# Minibinder design against a Vibrio primosomal protein

The target is a primosomal protein from Vibrio, or possibly one domain of it.

Target sequence: MDNQKIEQVKTKIMAELLRLNAIEAKCVLNHVSQAIQQGSLSANVDLKPTKRKSRVELDRELYEFILSLDLDFLTQKDVRAACIAKFGSKRTPSRTSLNRAFRVGIFDK

Starting binder sequence: SNYEKRKKAFLKFLLRIIDNLFSRAIKLFEKLRKAKSGKEAKEIRKRLVSIFNKMMDIYDIIIEVEQQ

Backbone model:
């Protein structure tokens, strides 16, 4: 019944995710998860103010910047602090996201 | 090469997992929009966060695989 409409919406969203690289896609998913936790997507009575905009964007600049750092001598906390200084806190991945990125090896040369 | 074929097949499998998780998330978003209490909404949001965490874990694997 509504399954065809749901499939059309899913296909559109999936196509948009596939246009992003995997790091960008993961960061988008993280921002959606944060919005869900804060109740910004609540369908019922929600006392939270409306969010006007999200300006955090994932881009290749963040990834290339992290690769440019001397990672052998920096802690993950140091890397995150450097990202905040360069791009601001809103654009910088969370400690959990950075920890996973290092654990899976996306910054290994 | 056989390695490159296996790599592409594994990436395709991982993206199929993402597709399935996304289908489940969309259905939960519909339920969240229709939630009649804050308690119900909170439970649905917990399920959504869990699904998004799984998708992010899958993307961690995709990132690792794509380095090769």
């Amino acid at each position: 019944m509504d399954n065809q409409k749901i499939e059309q919406v899913k296909t559109k969203i999936m196509a948009e995710l596939l246009r992003l690289n995997a790091i960008e896609a993961k960061c988008v998913l993280n921002h959606v998860s944060q919005a869900i936790q804060q109740g910004s997507l609540s369908a019922n009575v929600d006392l939270k103010p409306t969010k006007r905009k999200s300006r955090v964007e994932l881009d290749r600049e963040l990834y290339e910047f992290i690769l440019s750092l001397d990672l052998d001598f920096l802690t993950q906390k140091d890397v995150r602090a450097a990202c905040i200084a360069k791009f601001g806190s809103k654009r910088t991945p969370s400690r959990t996201s950075l920890n996973r990125a290092f654990r899976v090896g996306i910054f290994d040369k | 090469s056989n390695y490159e074929k296996r790599k592409k097949a594994f990436l395709k499998f991982l993206l199929r997992i993402i597709d399935n998780l996304f289908s489940r998330a969309i259905k939960l978003f519909e339920k969240l929009r229709k939630a009649k209490s804050g308690k119900e909404a909170k439970e649905i949001r917990k399920r959504l966060v869990s699904i998004f965490n799984k998708m992010m874990d899958i993307y961690d694997i995709i990132i690792e695989v794509e380095q090769q």

All structures and binding effects here are computed, so experiments could tell a different story.

Mutant 1. The binder with F22L/L32F should bind the target far more avidly than the starting design, which the model cannot place with confidence. Leu22, on the binder's first helix, now rests against the target's Ile13, Met14 and Lys10, while Phe32, further along that helix, meets the target's Ala43 and Leu47. Leucine may fit the first patch more easily than a rigid ring, but the two mutations cannot be credited separately. Both are kept, and this becomes the running best.

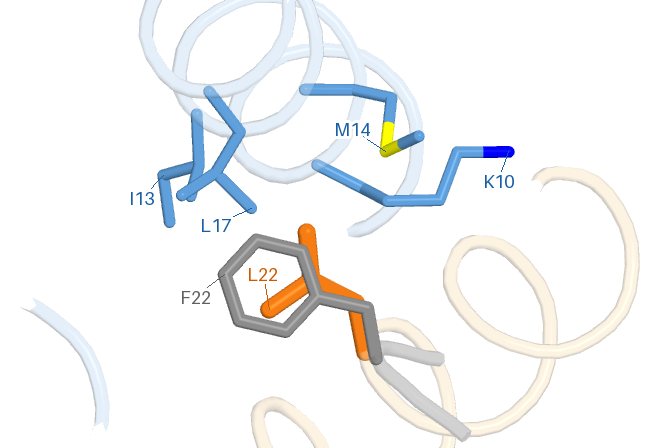
F22L beside target Lys10, Ile13, Met14 and Leu17, with the old side chain in gray, the new one in orange and target residues in blue. Throughout, dashed lines are the polar contacts of just the one model drawn; a bond that most other predictions lack is treated as absent in the text.

Mutant 2. The binder is changed by Y59F/E66A, and the prediction is a large impairment of binding. On the binder's second helix, Phe59 covers the same target residues as Tyr59 did (Ala22, Ala25 and Leu29), and Ala66 gives up only the glutamate's faint contact with target Ala22. These contacts do not explain so large a loss, which could involve the missing hydroxyl, the missing charge or both. The pair is dropped.

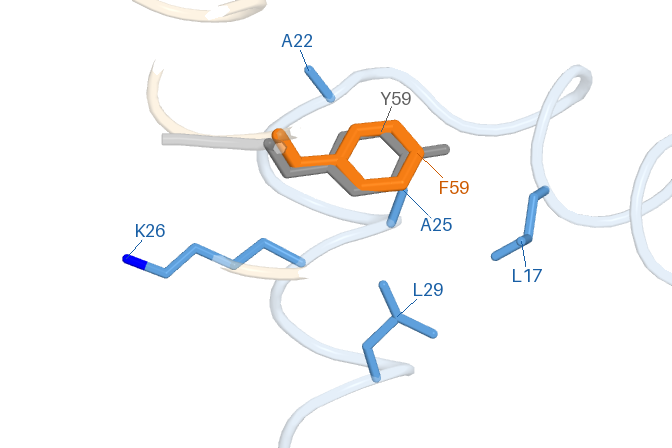
Y59F with target Leu17, Ala22, Ala25, Lys26 and Leu29.

Mutant 3. F52I/Y59E is predicted to weaken binding to the target greatly. In the running best, Phe52 lies across the target's Leu29, Val32, Ser33 and Ile36, and Tyr59 covers the neighboring patch. With both rings gone, no reliable binding arrangement emerges. Isoleucine may reach too little of this largely nonpolar surface, and a charged glutamate is probably costly to bury against it, though neither is tested alone. Both are discarded.

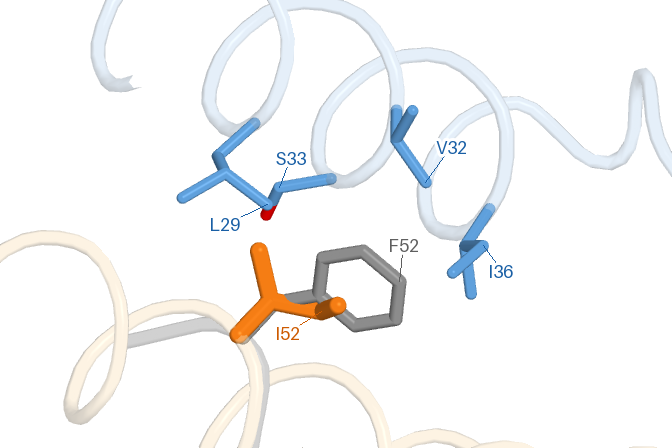
F52I with target Leu29, Val32, Ser33 and Ile36.

Mutant 4. In this binder, A41Q is expected to reduce binding. Ala41, on the second helix, touches the target's Leu47, whereas glutamine finds no lasting partner. The binder's Arg45 also moves its hydrogen bond from the backbone of target Gln37 to that of Ile36, and the binder's Ile62 leaves target Ala22. A flexible polar side chain may cost a small hydrophobic contact without supplying a replacement. Ala41 stays.

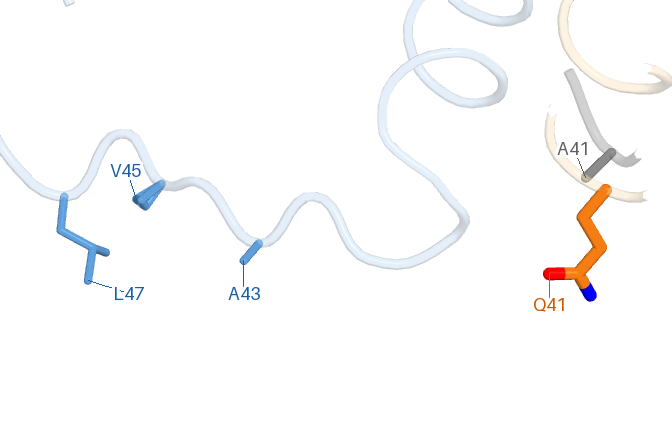
A41Q with target Ala43, Val45 and Leu47.

Mutant 5. With D19E/A41Y in place, the binder roughly matches the running best in predicted binding. Glu19, on the first helix, keeps the aspartate's salt bridge to target Lys10 and its contact with Met14, but comes close to the like charge of target Glu7. The binder shifts on the target, and Tyr41 reaches the target's Gln76, with a hydrogen bond, and Phe102. New backbone hydrogen bonds form as other contacts disappear, so gains and losses may cancel. Neither mutation is kept.

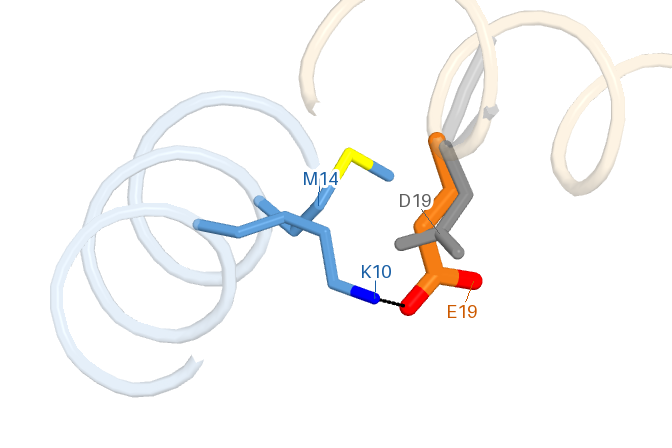
D19E with target Lys10 and Met14, the old binder overlaid on the new pose.

Mutant 6. Once D19S is in the sequence, modelled affinity is higher. Serine replaces the salt bridge to target Lys10 with a hydrogen bond and still sits against Lys10 and Met14. One turn away, the binder's Ser23 gains a hydrogen bond to target Glu7. A small, neutral polar group plausibly satisfies the lysine without bringing negative charge near Glu7 or the nonpolar Met14. D19S joins F22L/L32F in the new running best.

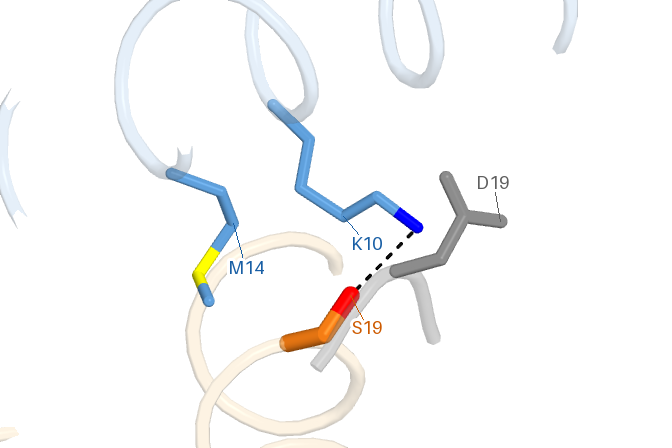
D19S with target Lys10 and Met14.

Mutant 7. The binder with M56V should bind about as avidly as the running best. Valine touches the same target residues as methionine in the middle of the binder's second helix: Lys26, Leu29 and Asn30. A shorter nonpolar side chain therefore seems sufficient. Elsewhere the Ser23 bond to target Glu7 goes, while the binder's Asn53 gains one to target Ser33. Met56 is retained.

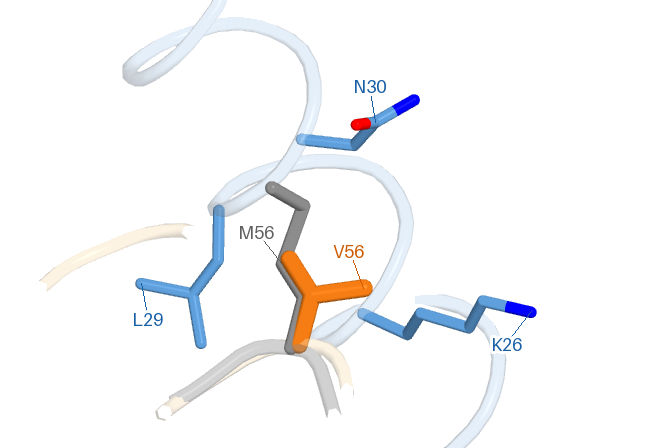
M56V with target Lys26, Leu29 and Asn30, the old binder overlaid on the new pose.

Mutant 8. The binder is changed by F32L/K42R, with essentially no net effect on computed binding. In the running best, Phe32 rests on the target's loop residue Ser42, and leucine does the same. The binder's position 42 has no stable target contact as lysine or arginine. Since undoing L32F costs little here, F22L may have mattered more in mutant 1, although the sequence background differs. The pair is not adopted.

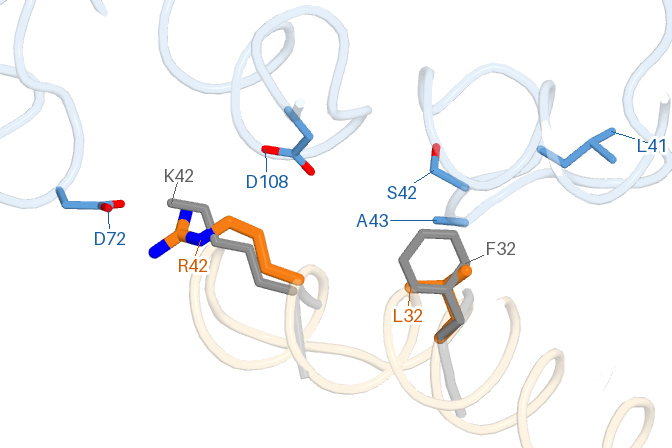
F32L/K42R with target Leu41, Ser42, Ala43, Asp72 and Asp108, the old binder overlaid on the new pose.

Mutant 9. S19Y is predicted to weaken binding sharply. Tyrosine still lies against the target's Lys10 and Met14, but the hydrogen bond to Lys10 is lost, as is the one from the binder's Ser23 to target Glu7. Serine, aspartate and glutamate all make a polar contact with this lysine. The ring probably carries its hydroxyl too far out to do so and may crowd the site. Ser19 stays.

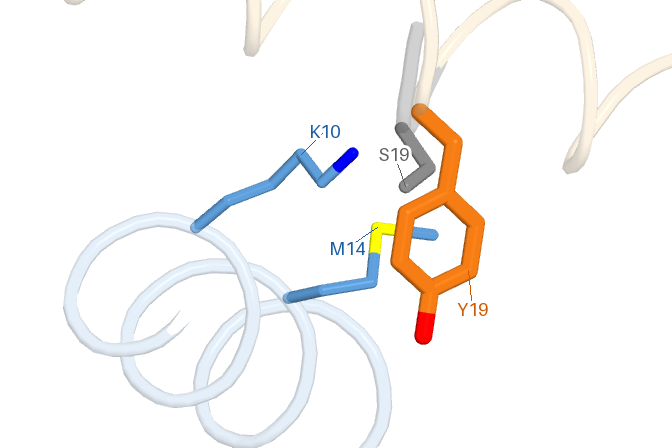
S19Y with target Lys10 and Met14.

Mutant 10. In this binder, K39R/K46R does not appreciably alter predicted binding. Both positions are on the second helix, and neither holds a contact with the target before or after. Exchanging one positive side chain for another away from the interface presumably changes little that the target encounters. The lysines remain.

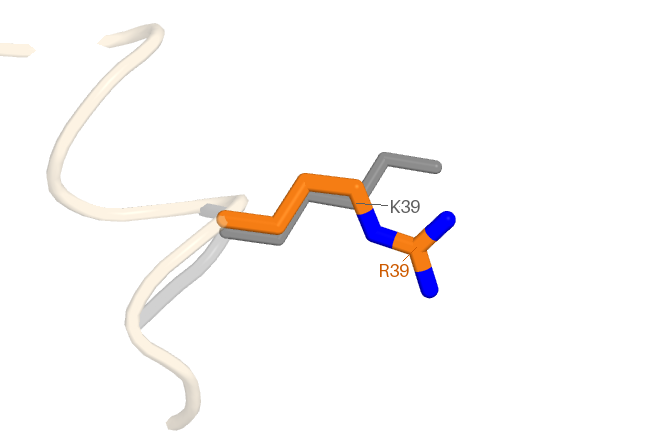
K39R, with the old binder overlaid on the new pose and no target residue near enough to draw.

Mutant 11. With I26L/M56V in place, the binder is expected to be about level with the running best. Leu26, on the first helix, takes over the isoleucine's contacts with target Ile6, Val9, Lys10 and Ile13. Val56 keeps the methionine's partners, and the surrounding contacts change as in mutant 7. Both sites appear to accept another aliphatic side chain. Neither mutation is carried forward.

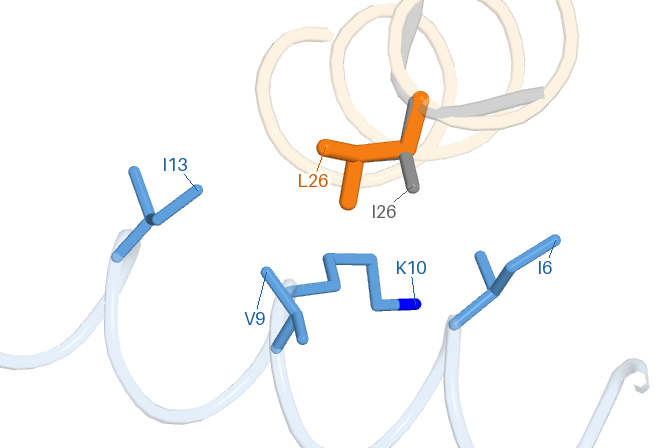
I26L with target Ile6, Val9, Lys10 and Ile13, the old binder overlaid on the new pose.

Mutant 12. Once I26L alone is in the sequence, predicted affinity is practically unchanged. Leucine again occupies the patch formed by the target's Ile6, Val9, Lys10 and Ile13. With M56V absent, this suggests that the patch needs hydrophobic bulk of about this size and is indifferent to where the side chain branches. Ile26 is retained.

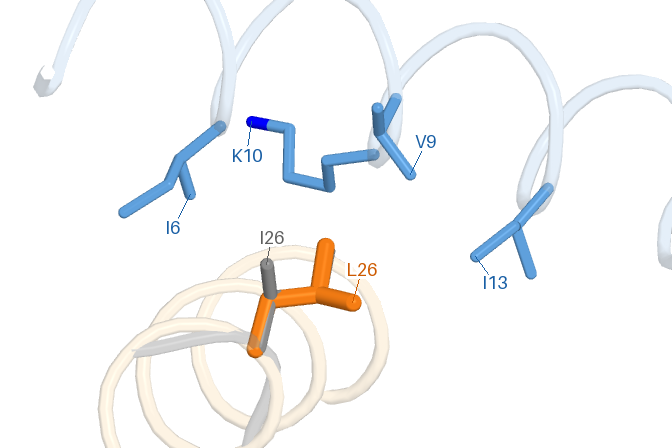
I26L as a single mutation with target Ile6, Val9, Lys10 and Ile13, the old binder overlaid on the new pose.

Mutant 13. The binder with F52M should bind the target about as avidly as the running best. Methionine keeps the phenylalanine's contacts with target Leu29, Val32 and Ser33, though it no longer reaches Ile36. A long, flexible nonpolar chain can apparently stand in for the ring, so the loss in mutant 3 is unlikely to reflect a strict need for an aromatic at 52. Phe52 stays.

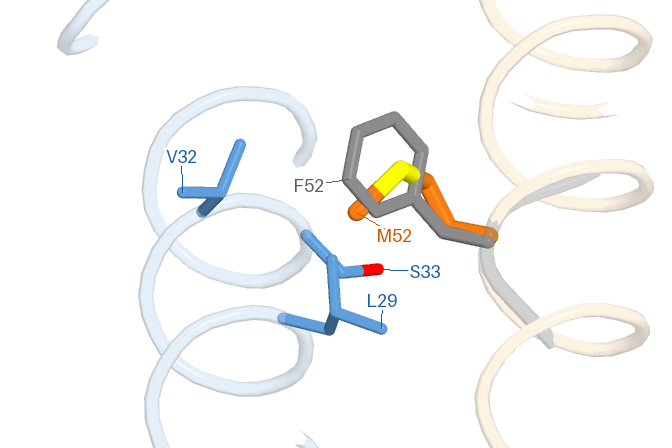
F52M with target Leu29, Val32 and Ser33, the old binder overlaid on the new pose.

Mutant 14. The binder is changed by F29M, and the model indicates little net effect on binding. Phe29, on the first helix, leans on the target's loop residue Leu41, whereas methionine only grazes target Ile36. The binder's Phe32 picks up the contact with Leu41, which may compensate. The mutation is not kept.

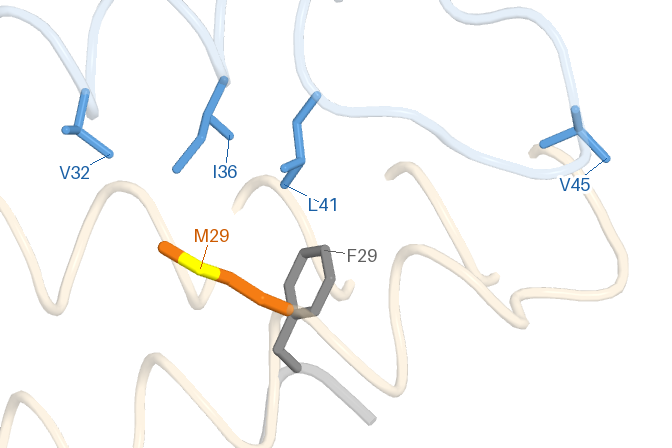
F29M with target Val32, Ile36, Leu41 and Val45.

Mutant 15. S23I leaves predicted binding to the target about the same. The binder's Ser23 hydrogen bonds to target Glu7, while isoleucine cannot and instead lies against target Lys10. The new packing may offset the lost bond. That bond also disappears without apparent cost in mutants 7, 8 and 11, so it is probably a minor contributor. Ser23 remains.

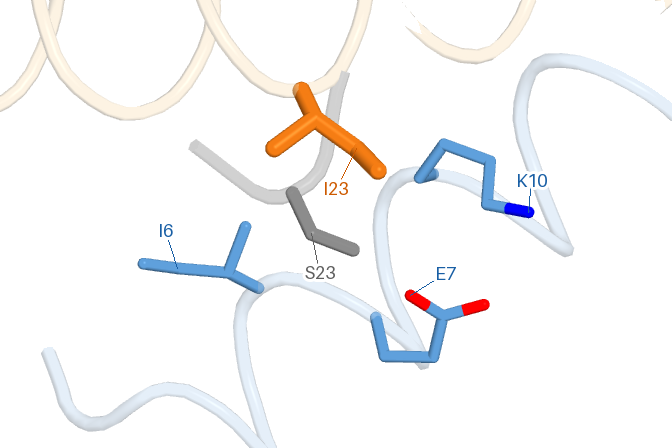
S23I with target Ile6, Glu7 and Lys10.

Mutant 16. In this binder, F52Y reduces computed binding. Tyrosine touches the same target residues as phenylalanine (Leu29, Val32, Ser33 and Ile36), so the contacts alone do not account for the drop. One possibility is that the added hydroxyl is partly buried without a hydrogen-bonding partner, which would fit the tolerance of nonpolar methionine here. The mutation is dropped.

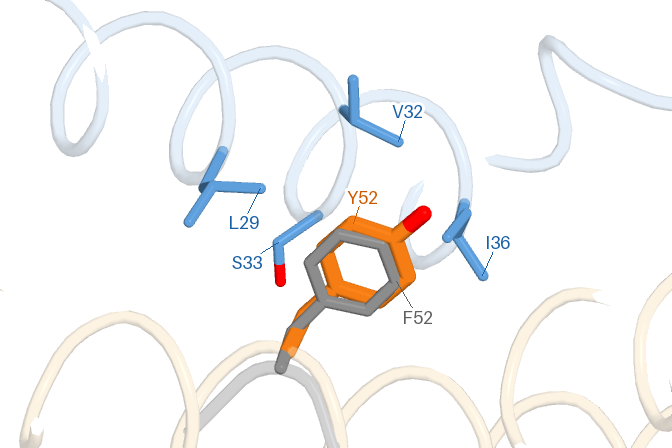
F52Y with target Leu29, Val32, Ser33 and Ile36.

Mutant 17. With I63H in place, the binder is predicted to underperform the running best. Ile63, late in the second helix, sits against the target's Ala22 and Ile23, and histidine keeps only the latter contact. The binder's Ile62 takes up contact with Ala22, and its Ser23 loses the bond to target Glu7. A flat, polar ring probably suits this nonpolar spot less well than a branched aliphatic chain. Ile63 stays.

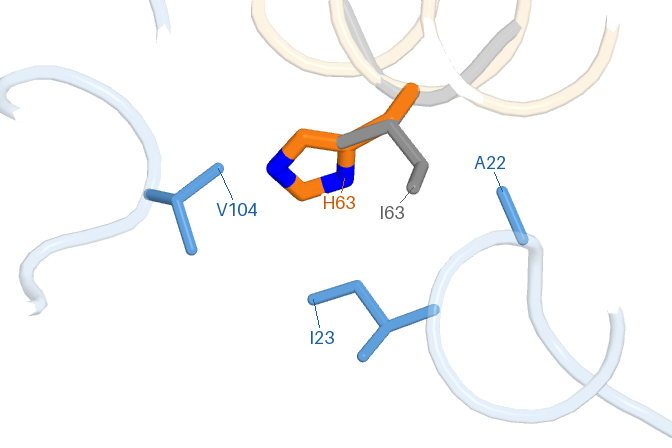
I63H with target Ala22, Ile23 and Val104, the old binder overlaid on the new pose.

The best design overall is mutant 6, which carries D19S/F22L/L32F. It has a confidently modelled interface and is predicted to bind far better than the starting design.

Final binder sequence: SNYEKRKKAFLKFLLRIISNLLSRAIKLFEKFRKAKSGKEAKEIRKRLVSIFNKMMDIYDIIIEVEQQ

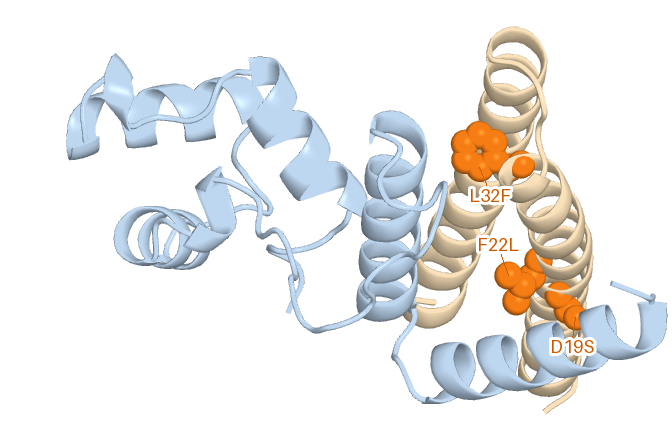
The final complex, with the target in pale blue, the binder in pale orange and the side chains that differ from the start as orange spheres.

The predictions favor a binder that covers two largely hydrophobic helical surfaces of this target. The binder's first helix addresses target Ile6, Val9, Lys10, Ile13 and Met14, with leucine at 22 and isoleucine or leucine at 26. Beside them, position 19 does best with a small, neutral hydrogen-bonding partner for target Lys10. Serine is preferred there to aspartate, and a bulky tyrosine should be avoided.

The binder's second helix follows the target from Ala22 to Gln37. Here the models favor phenylalanine or methionine at 52, methionine or valine at 56, and isoleucine at 63, while the binder's Asp60, never varied, forms a salt bridge with target Lys26. Tyr59 and Glu66 are safest left alone, although they were only changed in paired mutations and their individual roles are uncertain. Tyrosine at 52, histidine at 63 and glutamine at 41 each lower predicted binding, which argues against adding unpartnered polar groups at nonpolar contacts. The substitutions tried at binder positions 23, 29, 32, 39, 42 and 46 make little predicted difference to the final design, so these appear to offer more freedom.